# Side-chain replacements in an antibody Fv against Enterocin A immunity protein

Target, Enterocin A immunity protein from Streptococcus parauberis: MEKARQDIYKQITLAFNNPDTRNNSQLSSYLLAASNELIKNKNPILVAQQLNYQVDHYLALNDLQLPDSFVALKKLLSRFSD

Starting Fv, numbered sequentially along each chain: VH: QVQLQQSGAELARPGASVKLSCKATGYTFTGYFMQWVKQRPGQGMEWIGAIAPKYDLTRYTQKFKGKATLTADKSSSTAFMQLRSLASEDSAVYYCARRDPRNRKSLFAYWGQGTTLTVSS VL: QAVVTQESALTTSPGETVTLTCRSSTGAVTGDGFLNWVQEKPDHLFTGLIGGTSNRLPGVPARFSGSLIGDKAALTITGAQTEDEAIYFCALLYRGNWVFGGGTKLTVL

Structure prediction before any mutation:
């Protein structure tokens, strides 16, 4: 669980620090909410699952247009889609 | 004109695997999800999952995790679905579908002709 | 787990107006939700009709329109034609998964 928190937080930070993700207001707002939940010591598996659902919904609406810097995070999140 | 051409009918034995294909022509293959749908007589329509070819990102309904594997070959504009551990309930017609480029909410605008899979003992 | 419910069968006549409905077990179908209407004609010929609440796809006849009526999505055929005899499916997006209704068989006599 602590390794999952560290991995998720690292990938959120990497995505958010890149302009192509940060300039996407919807995706960046999801990342900020998820980061806040991790800081508040919420269950990182549940945080990842919620974020994964939000990103899947975004992809359905946006023609698979995902910032390149977000892709590594999305692949990590897909491992928690159970 | 947008066209989805699916592979031909398959006859398989229980326990085998098959790989179905869906070739897209008429617009950009990598720009949209490819959807996969199962139709059994009298059972209606079941969404299996989708693949984003640009990133090789997949999503599956829970029922089809472990049963179906979605892949794509960008160079041939072809999506594939592999079904493993075949059983009688896998006998169905399988479709691929894609959105219209001009309507962001039209995820099932264009359909392939379907591939009939028969699993016989 | 979401269930999408449609009328199993409806009968109409050429020139009449008919409305097909689509209901979600998870609550009202909203204007912001994903909704697709799809037509199946004989020999597994599938064609998308409506994406979103009301956006008719290119090449779809103007007699087809989509709307929300109460808590349901609706597909209306204004002035039905004999070639509209088909099975009509709706699909809704629920938590990243598409869920199809059971389909409505429309008979045009």
């Amino acid at each position: 669980m602590e390794k999952a928190r560290q991995d998720i937080y690292k990938q959120i930070t990497l995505a958010f620090n890149n302009p192509d993700t940060r300039n996407n207001s919807q995706l960046s707002s999801y990342l900020l909410a998820a980061s806040n939940e991790l800081i508040k010591n919420k269950n990182p598996i549940l945080v990842a699952q919620q974020l994964n659902y939000q990103v899947d919904h975004y992809l359905a609406l946006n023609d698979l247009q995902l910032p390149d810097s977000f892709v590594a995070l999305k692949k990590l999140l897909s491992r928690f889609s159970d | 004109q947008v066209q989805l051409q699916q592979s031909g009918a398959e006859l398989a034995r229980p326990g085998a695997s098959v790989k179905l294909s869906c070739k897209a022509t008429g617009y950009t293959f990598t720009g949209y999800f490819m959807q996969w749908v199962k139709q059994r007589p009298g059972q209606g329509m079941e969404w299996i999952g989708a693949i984003a070819p640009k990133y090789d990102l997949t999503r599956y309904t829970q029922k089809f995790k472990g049963k179906a594997t979605l892949t794509a070959d960008k160079s041939s504009s072809t999506a594939f679905m592999q079904l493993r551990s075949l059983a009688s309930e896998d006998s169905a017609v399988y479709y691929c579908a894609r959105r219209d480029p001009r309507n962001r909410k039209s995820l099932f605008a264009y359909w392939g002709q379907g591939t009939t899979l028969t699993v016989s003992s | 787990q979401a269930v999408v419910t449609q009328e199993s069968a409806l009968t109409t006549s050429p020139g009449e107006t008919v409305t097909l409905t689509c209901r979600s077990s998870t609550g009202a179908v909203t204007g912001d939700g994903f909704l697709n209407w799809v037509q199946e004609k004989p020999d597994h010929l599938f064609t998308g009709l409506i994406g979103g609440t009301s956006n008719r796809l290119p090449g779809v006849p103007a007699r087809f329109s989509g709307s929300l009526i109460g808590d349901k999505a609706a597909l209306t055929i204004t002035g039905a034609q004999t070639e509209d005899e088909a099975i009509y499916f709706c699909a809704l997006l629920y938590r990243g998964n598409w869920v199809f209704g059971g389909g409505t068989k429309l008979t045009v006599l």

All structures and changes in binding described here came from computation, and none was measured.

## VH G31D+Y32S+F33L and VL L93I

Combining VH G31D+Y32S+F33L in CDR-H1 with VL L93I in CDR-L3 gave a poorer predicted binder than the start. Neither design could be placed reliably on the target, so contacts offered no explanation. The starting Fv remained the best design so far.

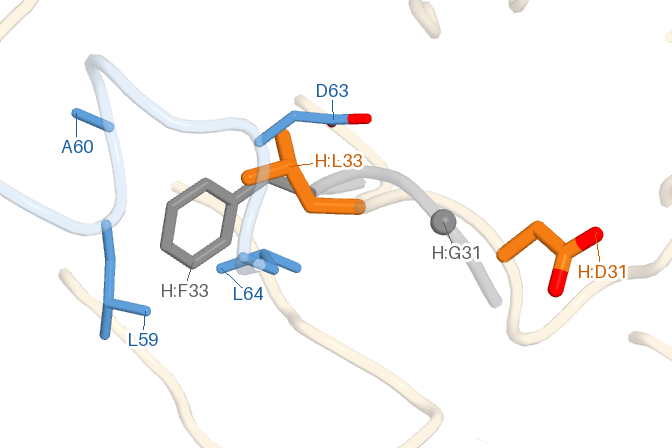
VH F33L and G31D are shown with target L59, A60, D63 and L64, with old side chains gray, new ones orange and target residues blue, as in every close-up. Here and below, any dashes link polar atoms that lie close in one sampled model; the description keeps to bonds found in a majority of the models.

## VL G96A

With VL G96A in CDR-L3, predicted affinity rose. The Fv now took a well-defined position, with the new alanine against D56 and H57 on a target helix. Alanine adds a methyl group and restricts the backbone more than glycine does, and either effect may have helped the loop settle. This became the best design so far.

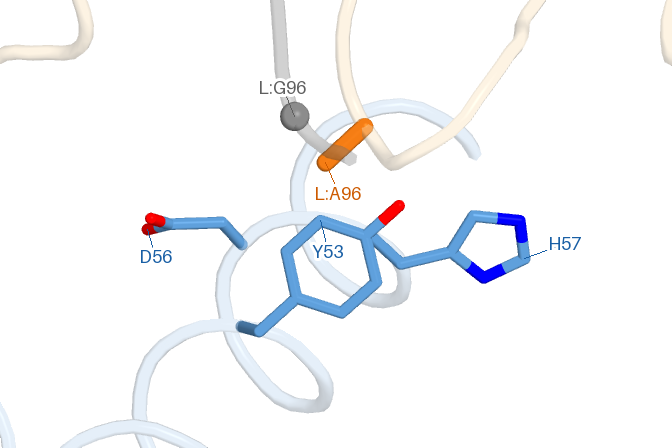
VL G96A is shown with target Y53, D56 and H57.

## VH L57V+R59Y and VL F34L+L93S

The variant carrying VH L57V+R59Y and VL F34L+L93S ranked lower and was discarded. In CDR-H2, L57 had rested against target K74 and K75, while R59 formed a salt bridge with target D56. VL F34 and L93 had both covered target H57 and L61. After the replacements, the docking became uncertain. Losing a charge and shrinking several nonpolar side chains could each have contributed.

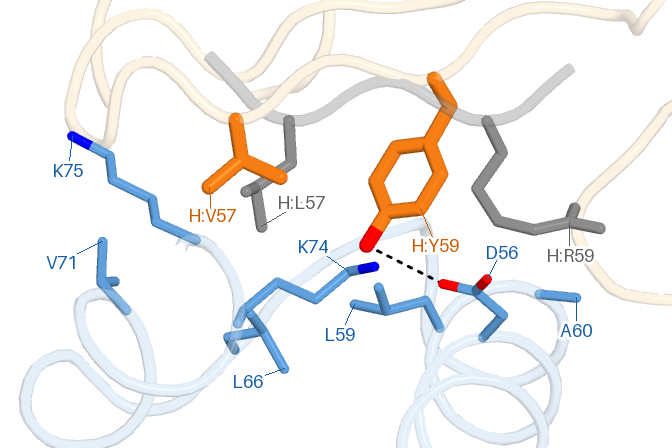
VH R59Y and L57V are shown with target D56, L59, A60, L66, V71, K74 and K75.

## VH G31P

VH G31P left predicted affinity about the same. Glycine and proline alike only grazed target D63 and L64, suggesting that this CDR-H1 position contributed little at that stage. The salt bridge from VH R59 to target D56 disappeared without an evident net cost. Glycine was retained.

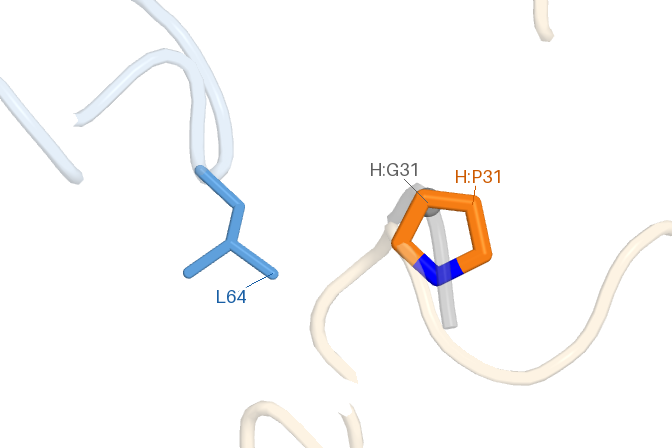
VH G31P is shown with target L64.

## VL W98Y

VL W98Y in CDR-L3 came out about level in the prediction. Tryptophan had only brushed target A60, and the smaller tyrosine made no consistent contact, although VL A96 gained packing against target Y53. Either aromatic ring seemed acceptable at this peripheral position, and the replacement was not kept.

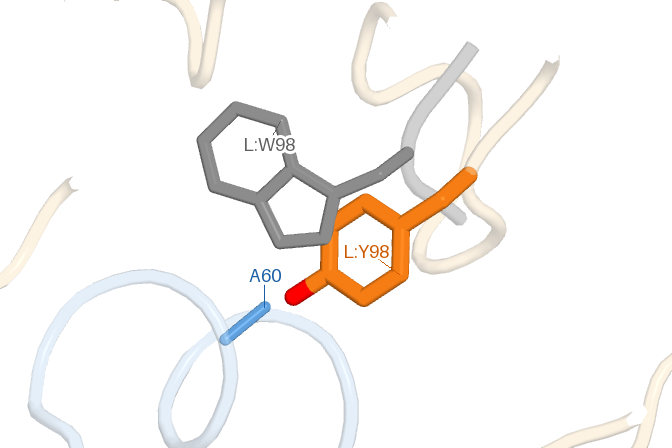
VL W98Y is shown with target A60.

## VL A96E

The modelled interaction got weaker with VL A96E. Alanine had fitted against target D56 and H57, whereas the glutamate variant had no dependable placement. A longer, negative side chain beside an aspartate probably brought both crowding and repulsion. Alanine stayed.

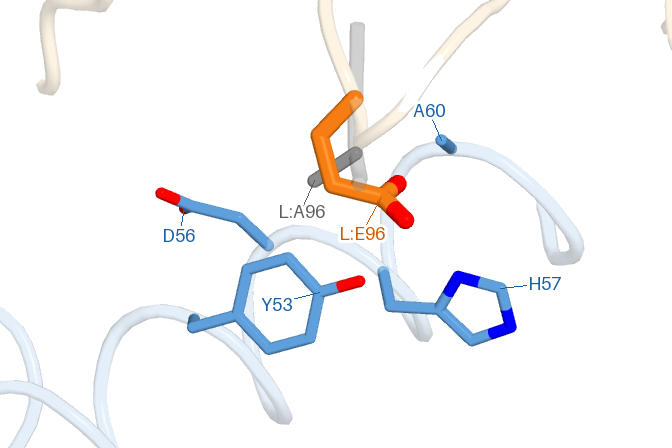
VL A96E is shown with target Y53, D56, H57 and A60.

## VH Y32D

Predicted affinity fell sharply with VH Y32D. The CDR-H1 tyrosine had lain against D63 in a target loop, and with aspartate there the complex could no longer be modelled with confidence. The likely cause was the loss of a ring together with the placing of one carboxylate near another. The variant was dropped.

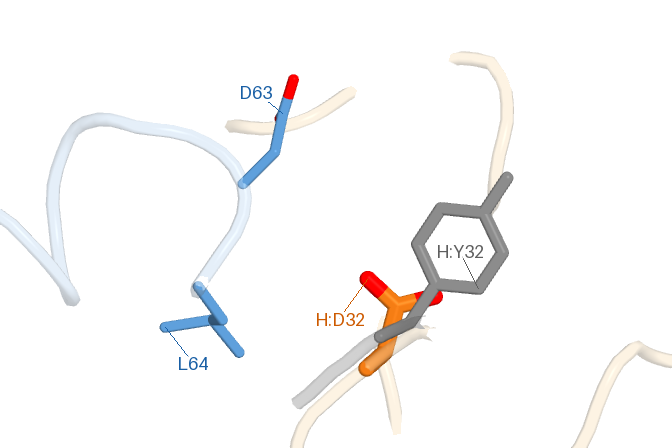
VH Y32D is shown with target D63 and L64.

## VH A52G+Y55Q

The CDR-H2 pair VH A52G+Y55Q came out ahead in the prediction. Glycine gave up the packing of A52 on target L64. Y55 had touched target L64 and V71 and hydrogen-bonded to the L66 backbone. Glutamine kept that bond and the V71 contact, lay along target Q65 and L66, and added a hydrogen bond to D68 and a backbone hydrogen bond involving K75.

Nearby, the VH T30 backbone bonded to target Q65, and VH K54 and L57 gained contact with target Q65 and L66, respectively. VH F33 lost its packing on target L64, as did VL R95 on target Y53. A flexible amide plausibly suited this polar loop edge, but the two replacements could not be credited separately. Both entered the best design so far.

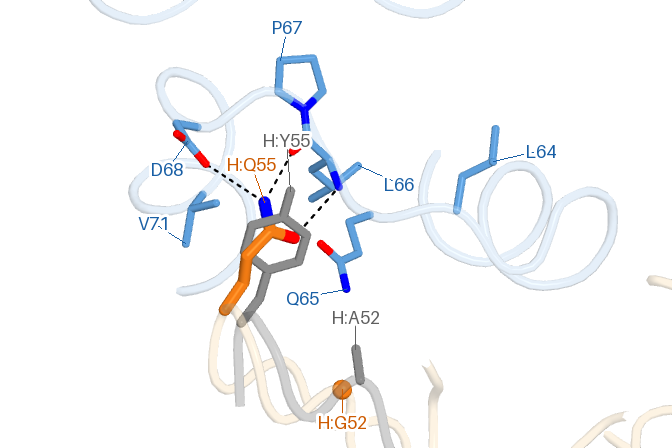
VH Y55Q and A52G are shown with the target stretch from L64 to D68, and V71.

## VH G31H+F33H+L57D and VL F34L

VH G31H+F33H+L57D with VL F34L ranked lower and was set aside. VH H33 gained a hydrogen bond to target D63, while H31 stayed marginal. However, VH D57 kept contact with target L66 but not K74 or K75, and VL L34 scarcely reached target L61, which phenylalanine had covered. VH Q55 also lost its bonds to target L66 and K75. These losses apparently outweighed the gains.

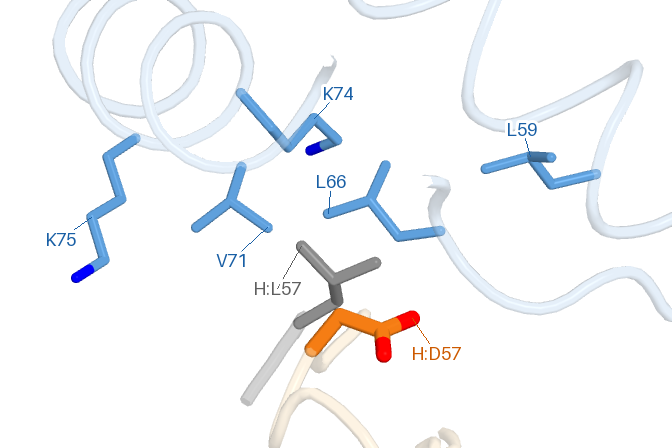
VH L57D is shown with target L59, L66, V71, K74 and K75.

## VH F33A

VH F33A gave a much better predicted binder. The bulky CDR-H1 phenylalanine had only skimmed target L59, D63 and L64. Alanine nestled against D63 and L64, and its backbone hydrogen-bonded to D63. Removing the ring probably let the two loops approach more closely, which more than offset the loss of VH Q55 and L57 contacts around target K74 and K75. This variant became the best design so far.

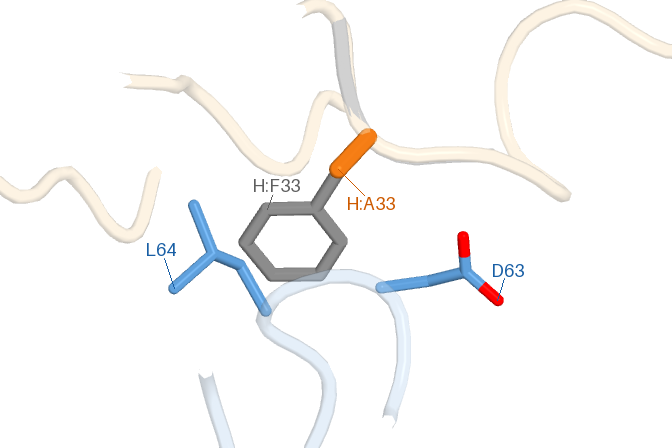
VH F33A is shown with target D63 and L64, with the old binder laid onto the new pose.

## VH G31E+G52P+L57P+R104M

With VH G31E+G52P+L57P+R104M, the modelled interaction got far weaker. E31 remained peripheral, and both prolines made contact, P52 with target L64 and P57 with target L59 and L66. But methionine in CDR-H3 could not replace the salt bridge from R104 to target D63. VH Q55 also lost its hydrogen bonds to target L66 and D68, perhaps because the prolines reshaped CDR-H2. A new salt bridge from VH K54 to target D68 did not compensate, and nothing was carried forward.

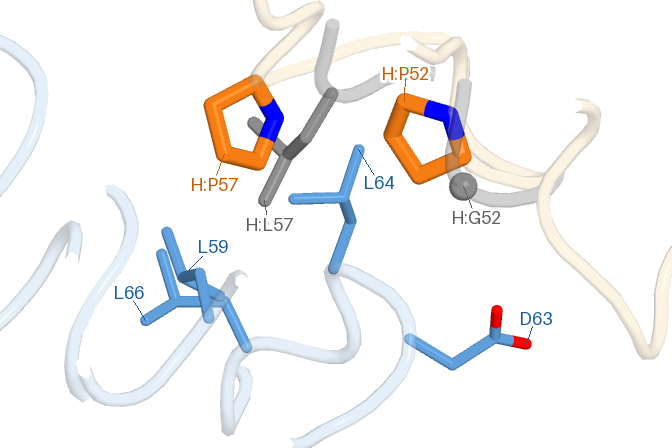
VH L57P and G52P are shown with target L59, D63, L64 and L66.

## VH Y32N

VH Y32N came out behind in the prediction. Asparagine actually packed against target D63, which tyrosine by now touched only lightly, and VH R59 gained contact with target L64. The contacts therefore did not explain the decline. Tyrosine was retained.

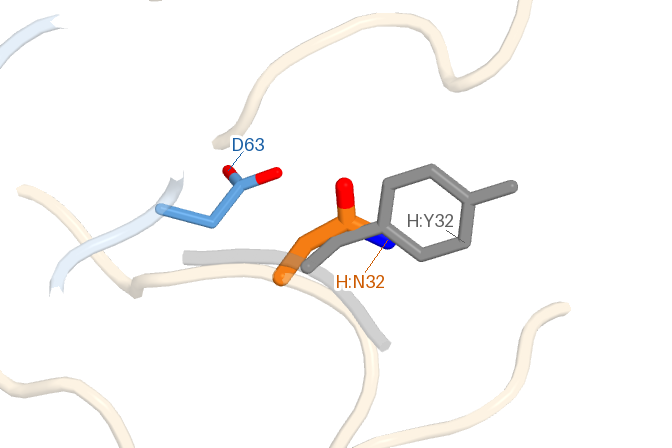
VH Y32N is shown with target D63.

## VH Q55N

Predicted affinity fell with VH Q55N. Asparagine still touched target V71 and made a backbone hydrogen bond with K75, but lost glutamine's bonds to target D68 and the L66 backbone. One methylene shorter, it presumably could not reach those partners. VH K54 paired with target D68 instead, without making up the difference, so glutamine stayed.

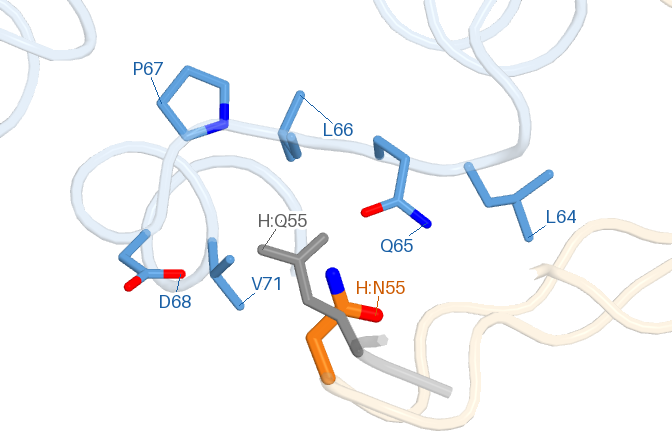
VH Q55N is shown with the target stretch from L64 to D68, and V71.

## VH T30Q+A33H+I51L+R59Y

VH T30Q+A33H+I51L+R59Y ranked far lower and was discarded. Q30 lost the backbone hydrogen bond to target Q65. H33 still touched target D63 but gave up alanine's backbone bond and its packing on L64, consistent with a ring being too large there. L51 lost a faint contact with target L64, and Y59 lay against target D56 without arginine's salt bridge. No single loss could be assigned the blame.

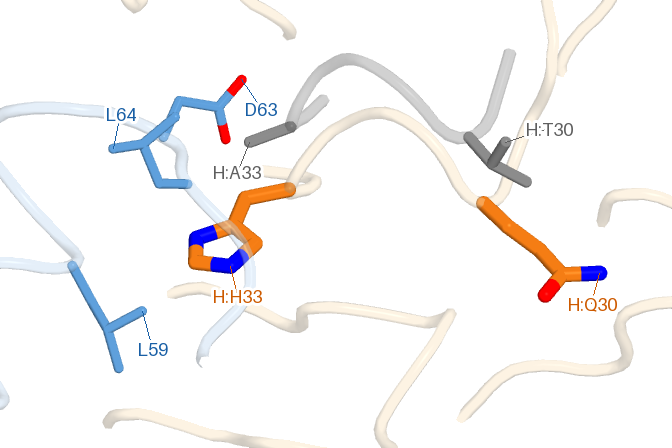
VH A33H and T30Q are shown with target L59, D63 and L64.

## VH A50I

VH A50I in CDR-H2 produced a much poorer predicted binder. Isoleucine packed against target L64, which alanine had hardly reached, but VH A33 lost its own packing on that leucine. The branched side chain probably took up room that L64 needed to sit close to CDR-H1. Alanine was kept.

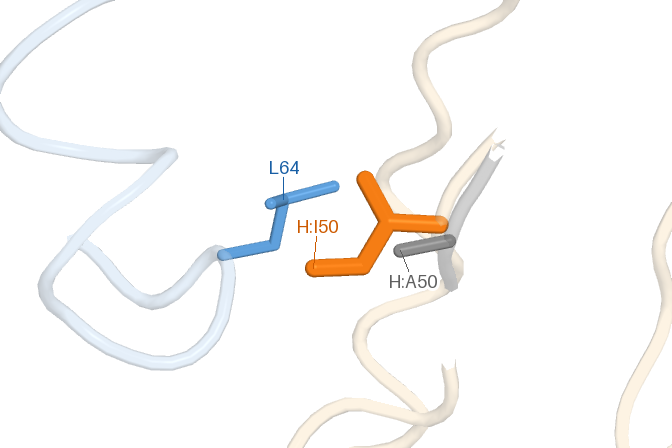
VH A50I is shown with target L64.

## VH G31S+Y32H+L57F+K105P

The modelled interaction got stronger with VH G31S+Y32H+L57F+K105P. Where glycine and tyrosine had made only glancing contacts, S31 formed a backbone hydrogen bond to target Q65, and H32 packed against and hydrogen-bonded to target D63. F57 kept leucine's contacts with target L64 and L66 and extended to V71 and K74, its broad ring plausibly suiting that largely nonpolar patch.

Neither lysine nor proline at VH 105 made lasting contact. Elsewhere in CDR-H3, however, R99 gained a hydrogen bond to the target L61 backbone, and R104 gained one to target N62. The individual contributions remained unresolved, and all four replacements joined the best design so far.

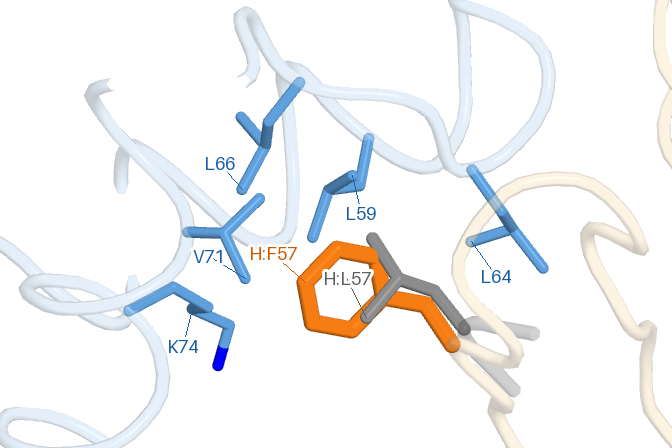
VH L57F is shown with target L59, L64, L66, V71 and K74.

## VH Q55N+R99P

Predicted affinity fell steeply with VH Q55N+R99P, and the variant was dropped. N55 again lacked the bonds to target L66 and D68. P99 still touched target D63 but lost arginine's salt bridge to it and the hydrogen bond to the L61 backbone. Contacts from VH K54, F57 and R104 to target Q65, L64 and N62, respectively, also disappeared, although K54 paired with D68. The fall exceeded that from Q55N alone in an earlier design, suggesting that R99 mattered too.

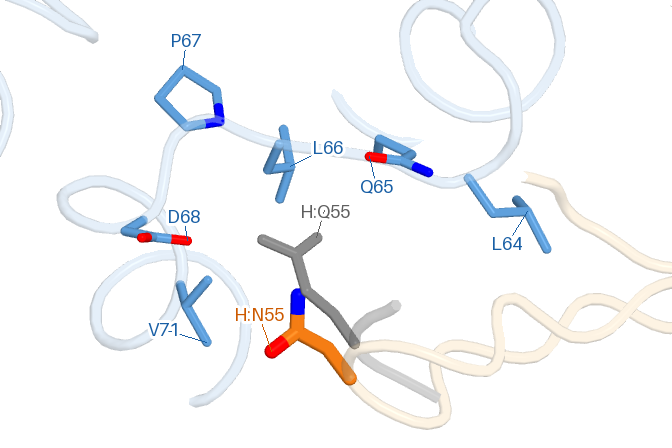
VH Q55N is shown with the target stretch from L64 to D68, and V71.

## The final design

The best design overall carried VH G31S+Y32H+F33A+A52G+Y55Q+L57F+K105P and VL G96A. It ranked far higher than the start and had a confidently modelled interface.

Final Fv: VH: QVQLQQSGAELARPGASVKLSCKATGYTFTSHAMQWVKQRPGQGMEWIGAIGPKQDFTRYTQKFKGKATLTADKSSSTAFMQLRSLASEDSAVYYCARRDPRNRPSLFAYWGQGTTLTVSS VL: QAVVTQESALTTSPGETVTLTCRSSTGAVTGDGFLNWVQEKPDHLFTGLIGGTSNRLPGVPARFSGSLIGDKAALTITGAQTEDEAIYFCALLYRANWVFGGGTKLTVL

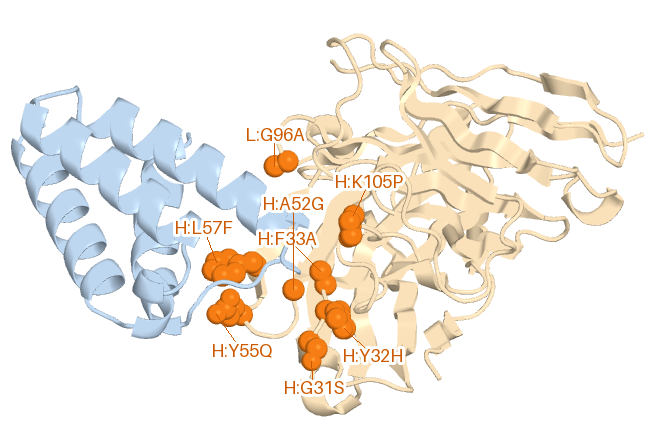
The whole final complex is shown with the target pale blue, the binder pale orange and the side chains that differ from the start as orange spheres.

## What this target wants from a binder

The predictions favored a close, hydrogen-bonded fit to the target loop from N62 to P67. Target D63 was central, meeting VH H32, the backbone of VH A33 and the positive charge of VH R99. VH R104 bonded to target N62, and the backbones of VH T30 and S31 to target Q65. Small side chains at VH 33 and 50 appeared to leave room for target L64. Glutamine at VH 55 had the reach for target D68 and the L66 backbone, while phenylalanine at VH 57, tested only in combination, covered target L64, L66, V71 and K74.

On the target helix from Y53 to L61, the favored design placed a small alanine at VL 96 and an arginine at VH 59 beside target D56. Nonpolar VL F34 and L93 covered target L61, and VL R95 lay against target Y53.

The predictions argued against acidic side chains facing target D56 or D63, bulk at VH 33 or 50, and asparagine at VH 32 or 55. Variants that removed VH R59, R99 or R104 also ranked lower, though always with other replacements present. Added contact alone was a poor guide, especially when it displaced a neighbor's packing or hydrogen bonds.